Q: The target is an alpha-2,8-polysialyltransferase family protein from Escherichia coli, possibly just one domain of it. Its sequence is: MIFDASLKKLRKLFVNPIGFFRDSWFFNSKNKAEELLSPLKIKSKNIFIISNLGQLKKAESFVQKFSKRSNYLIVLATEKNTEMPKIIVEQINNKLFSSYKVLFIPTFPNVFSLKKVIWFYNVYNYLVLNSKAKDAYFMSYAQHYAIFVYLFKKNNIRCSLIEEGTGTYKTEKENPVLNI
The starting binder, which is the first baseline, is: SSSDRKISRFLLSVRDEDGELLYRELLVFDNPNVEARIREEDGKNYLVIRETTGDETTEYEQRIPGDVIAEVVREN
Structures and outcomes alike are computed here: each effect on binding is judged from a predicted complex and the score of its interface, not from any measurement. The first trial makes the mutation L26R, in the binder's second strand. How does it compare?

A: L26R scores far below the baseline. In the baseline model, the binder's L26 packs against the target's P85, K86 and V102, and its backbone pairs with the backbone of V102. With arginine there, the model no longer settles on a confident arrangement, so there are no new contacts to compare. A likely reason is charge: arginine puts a positive group where a greasy side chain sat, close to the target's own positive K86. The baseline keeps L26.

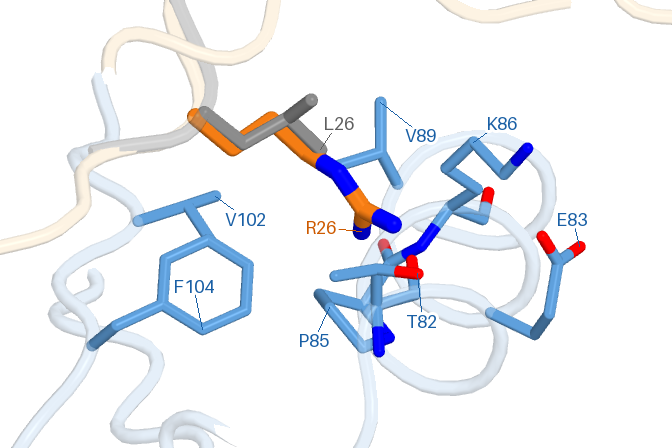
L26R, with the old side chain in gray, the new one in orange and target residues including P85, K86 and V102 in blue; the variant is laid onto the earlier design's pose. The close-ups each come from a single predicted structure, whose polar contacts are dashed; the description keeps to bonds found in a majority of the models.

Q: The next trial moves to the first strand, with L11S. What does leucine do there, and what does serine do instead?

A: L11S underperforms the baseline by a wide margin in silico. The binder's L11 packs on the target's T82 and F104. Serine is small and polar, so it probably offers F104 too little nonpolar surface. The variant's pose is too uncertain to show which contacts, if any, survive. L11 stays.

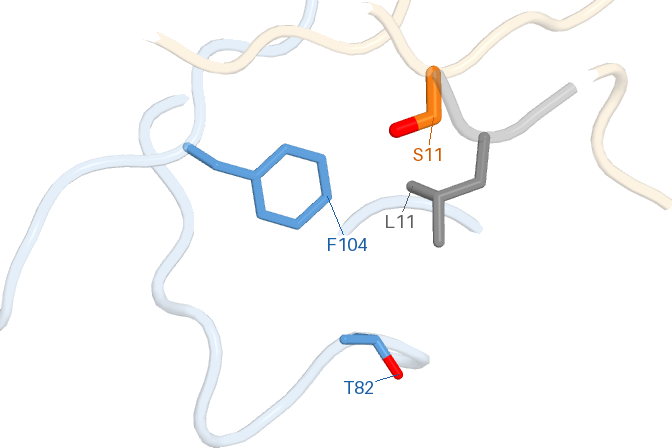
L11S beside the target's T82 and F104.

Q: Back at position 26, the mutation is L26Y, an aromatic side chain in place of leucine. What does the model make of it?

A: By the score, L26Y is far inferior to the baseline. The leucine it replaces sits against the target's P85, K86 and V102. Tyrosine can also pack, but it is bulkier, rigid and carries a hydroxyl, and it may simply not fit the space leucine fills. That remains a guess, since the prediction gives no dependable placement for the variant. Leucine remains at 26.

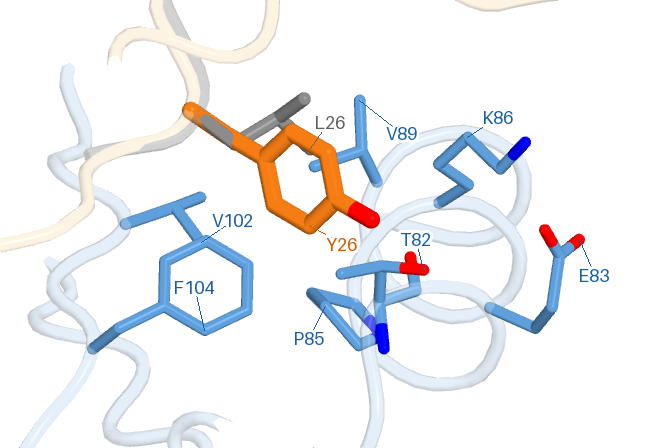
L26Y near the target's P85, K86 and V102, with the variant laid onto the earlier design's pose.

Q: The next mutation is V28I, further along the second strand. It adds a single carbon to a nonpolar side chain. Does that matter?

A: It does, by the model: V28I is much less likely to bind than the baseline. The binder's V28 packs on the target's V89 and Y100. Isoleucine is just as nonpolar, so polarity cannot be the issue; the extra bulk may be, if the space beside V89 and Y100 is tight. The variant has no reliably modelled interface, so the contacts cannot confirm this. V28 is retained.

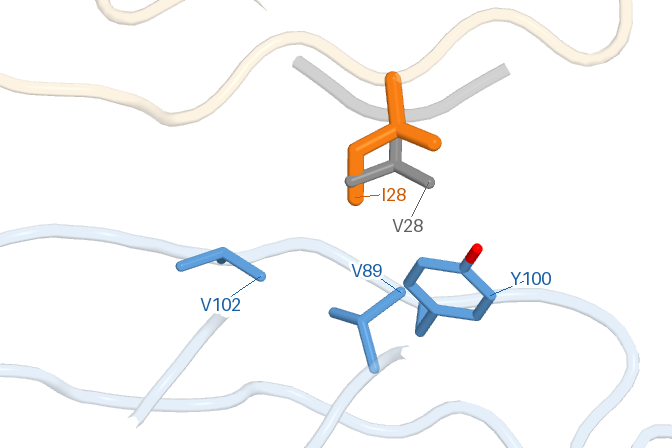
V28I beside the target's V89, Y100 and V102.

Q: Next comes R24E, which reverses the charge at a position in the same strand. How does it fare?

A: R24E lands far below the baseline by the score. The binder's R24 does several jobs: its side chain hydrogen-bonds to the backbone of the target's E79 and packs on F104, while its backbone pairs with that of F104. Glutamate is shorter and negative, and it would sit near the negatively charged E79, so repulsion is a plausible cause. The model is not confident of where this variant docks. R24 stays in the baseline.

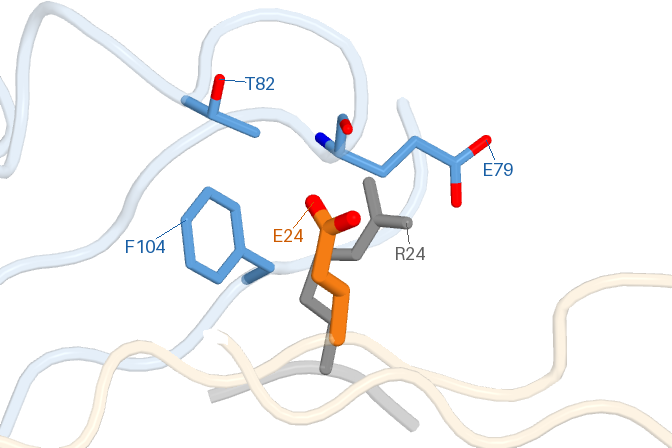
R24E near the target's E79, T82 and F104, with the variant laid onto the earlier design's pose.

Q: Position 11 comes up again, now as L11V. Valine keeps the side chain nonpolar but makes it smaller. Is that enough?

A: Not in these predictions, where L11V is far inferior to the baseline. Leucine at 11 packs on the target's T82 and F104. Valine is shorter by one carbon, so it may not reach them as well. Seen beside L11S, this suggests that size counts here as well as greasiness. Still, such a large drop from so small a change is not fully explained, because the variant's pose is not trustworthy enough to read.

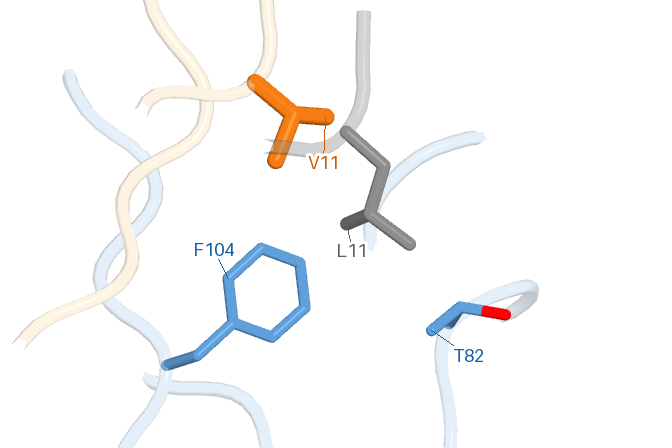
L11V beside the target's T82 and F104.

Q: The next trial is V14I, near the end of the first strand. What happens?

A: V14I scores below the baseline, though the drop is smaller than those at positions 11, 24, 26 and 28. The binder's V14 makes no lasting contact with the target in the baseline model, and the variant's own placement is unclear. The contacts therefore do not explain this result, and V14 stays.

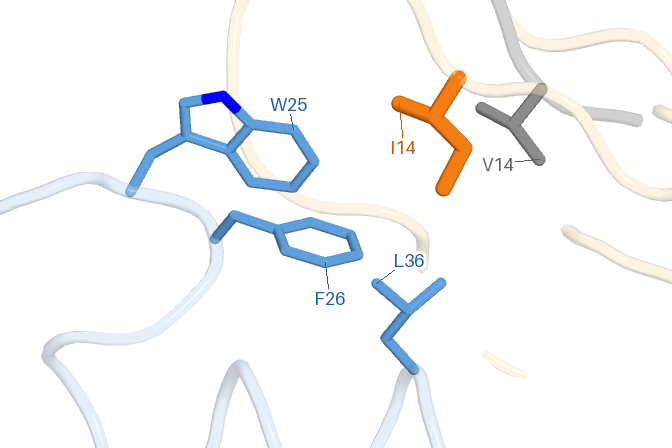
V14I, drawn with the target's W25, F26 and L36.

Q: At position 24 the mutation is now R24Q, which is polar but uncharged. Can glutamine stand in for arginine?

A: The model says no: R24Q trails the baseline by a large gap. Glutamine can form hydrogen bonds, but it is shorter than arginine and has no positive charge. It may therefore be a poor substitute in the hydrogen bond to the backbone of the target's E79 and in the packing on F104. No well-defined complex emerges for the variant, so it is unclear which of these is lost. Arginine remains.

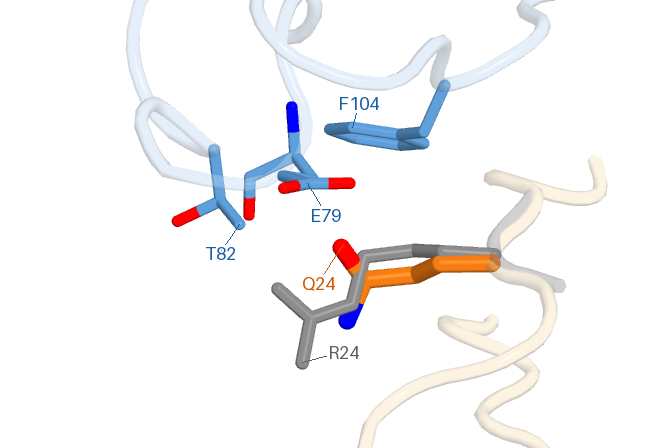
R24Q near the target's E79, T82 and F104.

Q: The next mutation is R9M, in the first strand. It trades a long charged side chain for a long nonpolar one. Which does the model prefer?

A: Methionine: R9M outperforms the baseline in silico. The binder's R9 has a salt bridge with the target's E90, a hydrogen bond to the backbone of K86, and packing on K86 and E90. M9 gives up both polar links and packs on K86 and V89 instead. Elsewhere, the binder's Q62 no longer packs on the target's L36. The gain suggests that nonpolar contact with V89 and the carbon chain of K86 is worth more here than the charged pairing. R9M is carried forward, so the baseline now has M9.

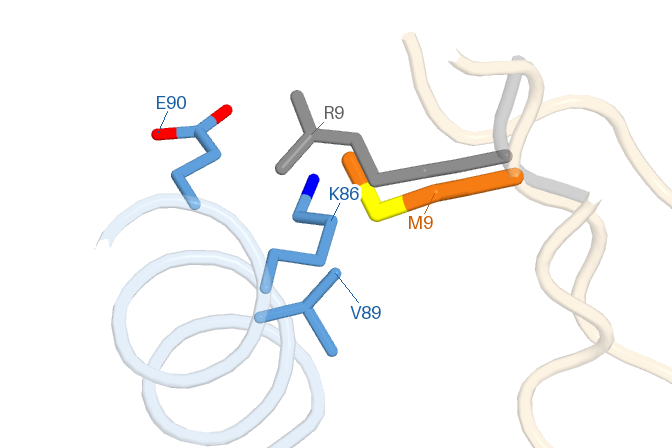
R9M beside the target's K86, V89 and E90.

Q: On that new baseline, the mutation is R24F. The target's F104 is close by, so how does an aromatic side chain do?

A: R24F comes out far below the baseline by the score. Phenylalanine could in principle pack on the target's F104, but its side chain cannot make the hydrogen bond that R24 makes to the backbone of E79. Losing that polar link is a reasonable explanation, though an unproven one, as the model does not commit to a binding pose. The baseline keeps both R24 and M9.

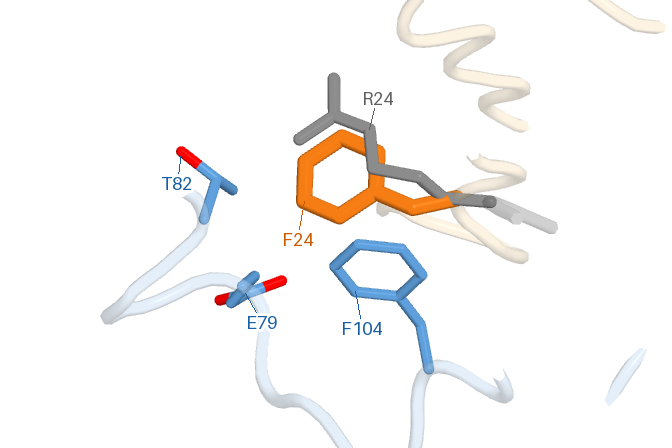
R24F near the target's E79, T82 and F104.

Q: Position 26 is changed once more, to L26T. Threonine is smaller than leucine and partly polar. What is the verdict?

A: L26T is far less likely to bind than the baseline, by the model. In the current baseline, the binder's L26 packs on the target's P85, K86, V102 and F104. Threonine has less nonpolar surface to offer them, which probably weakens the packing. Again the interface of the variant is not predicted with confidence. Charged, aromatic and small polar replacements have now all fallen far short at this position, so L26 stays.

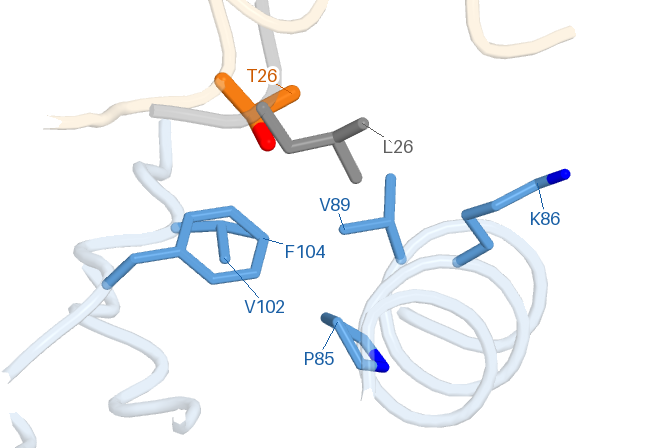
L26T beside the target's P85, K86, V89, V102 and F104.

Q: The next trial is E25D. The negative charge is kept, and the side chain is one carbon shorter. How does it rank?

A: E25D is inferior to the baseline by the score. The binder's D25 keeps the salt bridge with the target's K101 but loses the packing that E25 has on L103. The whole pose also shifts. The binder's E20 loses its salt bridge with K115, L22 loses its backbone hydrogen bond to W119, and Y23 no longer packs on L103, while R24 gains packing on T82. The shorter side chain may be what costs the L103 contact, so charge alone seems not to be enough. E25 is kept.

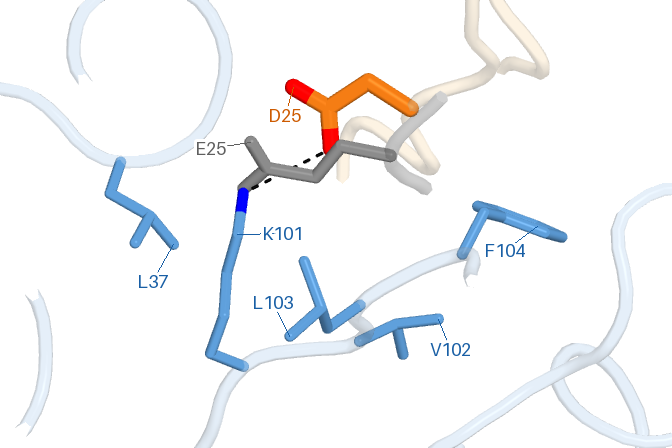
E25D near the target's L37, K101, V102, L103 and F104.

Q: D30E makes the opposite change in a loop, lengthening an acid by one carbon. What does the model show?

A: D30E scores above the baseline. The binder's D30 has no steady contact with the target, whereas E30 hydrogen-bonds to the target's Y100. The binder's Q62 also gains a hydrogen bond to the backbone of S38. The likely reason is reach: the charge is the same, but the longer side chain gets to Y100. D30E is carried forward, and the baseline now has M9 and E30.

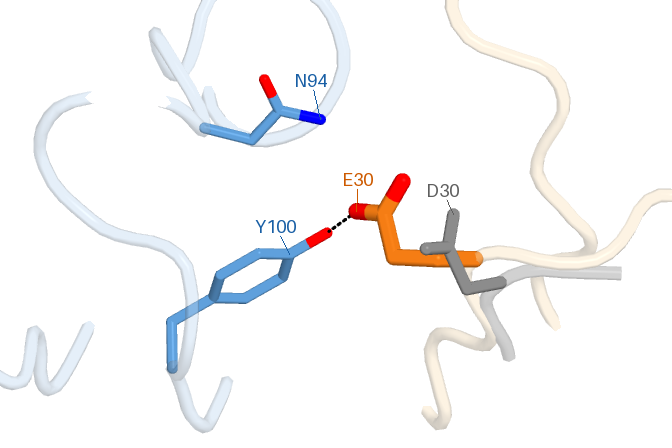
D30E beside the target's N94 and Y100.

Q: With both changes in place, the next mutation is R24W, the largest aromatic at this position. What is the outcome?

A: R24W underperforms the baseline heavily in silico. Here the contacts can be read. The binder's W24 packs on the target's E79, T82 and F104, but the hydrogen bonds R24 makes to the backbones of E79 and F104 are gone. The pose shifts too: L22 loses its backbone hydrogen bond to W119, and Y23 loses its packing on L37 and L103. One new salt bridge, between the binder's D18 and the target's K9, does not make up for this. More packing seems a poor trade for the lost hydrogen bonds, and R24 remains.

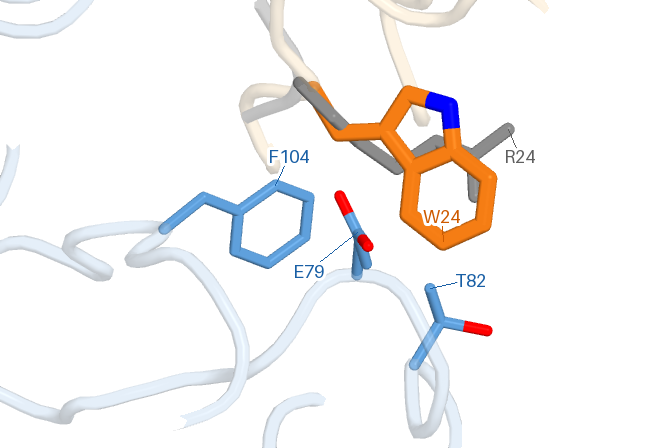
R24W near the target's E79, T82 and F104, with the old binder laid onto the new pose.

Q: The next mutation is D67T, in a loop. It replaces an acid with a neutral side chain. Does the score move?

A: It moves down: D67T ranks below the baseline. The binder's D67 makes only a slight contact with the target's K30, and T67 makes no steady one. The pose shifts as well, and Q62 loses its hydrogen bond to the backbone of S38. Removing a negative charge near a lysine may account for part of the drop, but with so weak a contact to begin with, that reading is tentative. D67 stays.

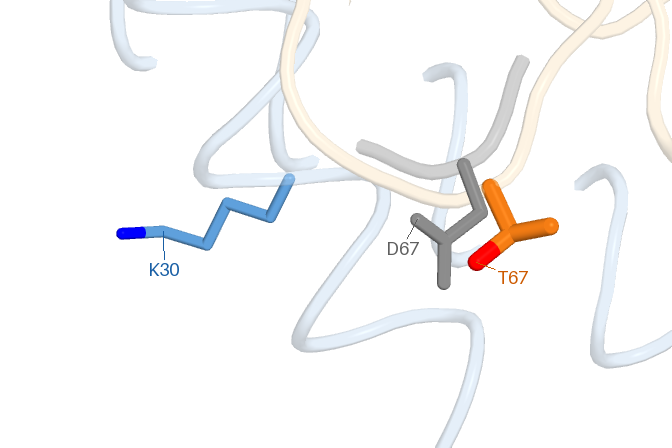
D67T near the target's K30.

Q: E20M is the next trial, an acid in a loop exchanged for a nonpolar side chain. Does it follow the pattern of R9M?

A: No, E20M is inferior to the baseline by the score. The binder's E20 forms a salt bridge with the target's K115, while M20 packs on F108 instead. The new contact is a sensible one for methionine, but it apparently does not repay the lost charge pairing. The baseline keeps E20.

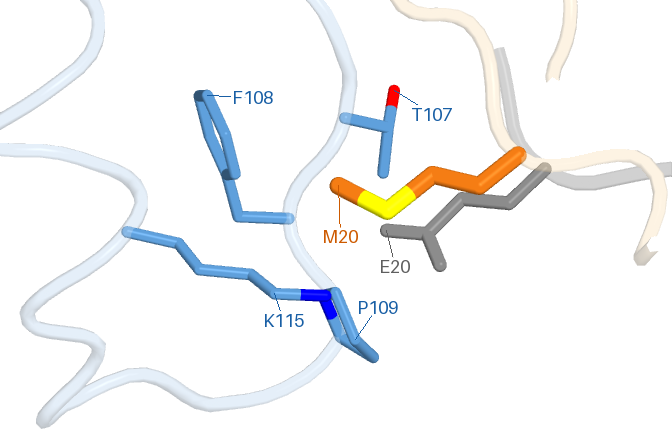
E20M near the target's T107, F108, P109 and K115.

Q: That is the last trial. Which design stands as the overall best?

A: It is the starting binder with R9M/D30E, which scores far above the start, with a confidently predicted interface. Whether it binds in reality is unknown. Its sequence is: SSSDRKISMFLLSVRDEDGELLYRELLVFENPNVEARIREEDGKNYLVIRETTGDETTEYEQRIPGDVIAEVVREN

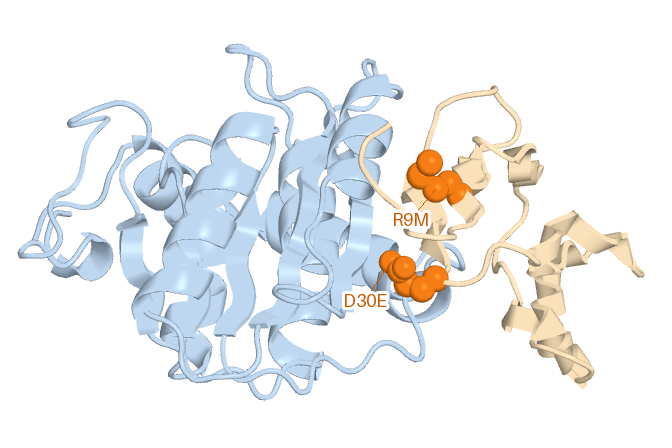
The whole final complex, with the target in pale blue, the binder in pale orange and the side chains that differ from the start as orange spheres.

Q: What, then, does this target want from a binder?

A: The predictions favor a nonpolar strand edge with polar contacts around it. At 26, leucine suits the surface formed by the target's P85, K86 and V102; arginine, tyrosine and threonine all score far lower. At 11, leucine is favored against F104, over both serine and the slightly smaller valine. At 28, valine is favored beside V89 and Y100, and even isoleucine is predicted to do much worse.

Position 24 calls for arginine, which combines a hydrogen bond to the backbone of E79 with packing on F104. Glutamate, glutamine, phenylalanine and tryptophan all fall far short, so neither polarity nor bulk alone appears to suffice.

Around these, the side chain should suit its neighbor. Methionine is favored at 9, against K86 and V89. Glutamate is favored at 30, where it reaches Y100, at 25, opposite K101 and L103, and at 20, opposite K115. Aspartate is modestly supported at 67, and valine at 14 is preferred for reasons the contacts do not show.

What to avoid, by these predictions, is charge or extra bulk in the nonpolar strand positions, and giving up an acid that faces a lysine. The R9M result shows that a salt bridge can be worth trading for packing, and the E20M result shows that this does not hold everywhere. Many of the poor variants lack a confident pose, so the rankings are firmer than the reasons offered for them.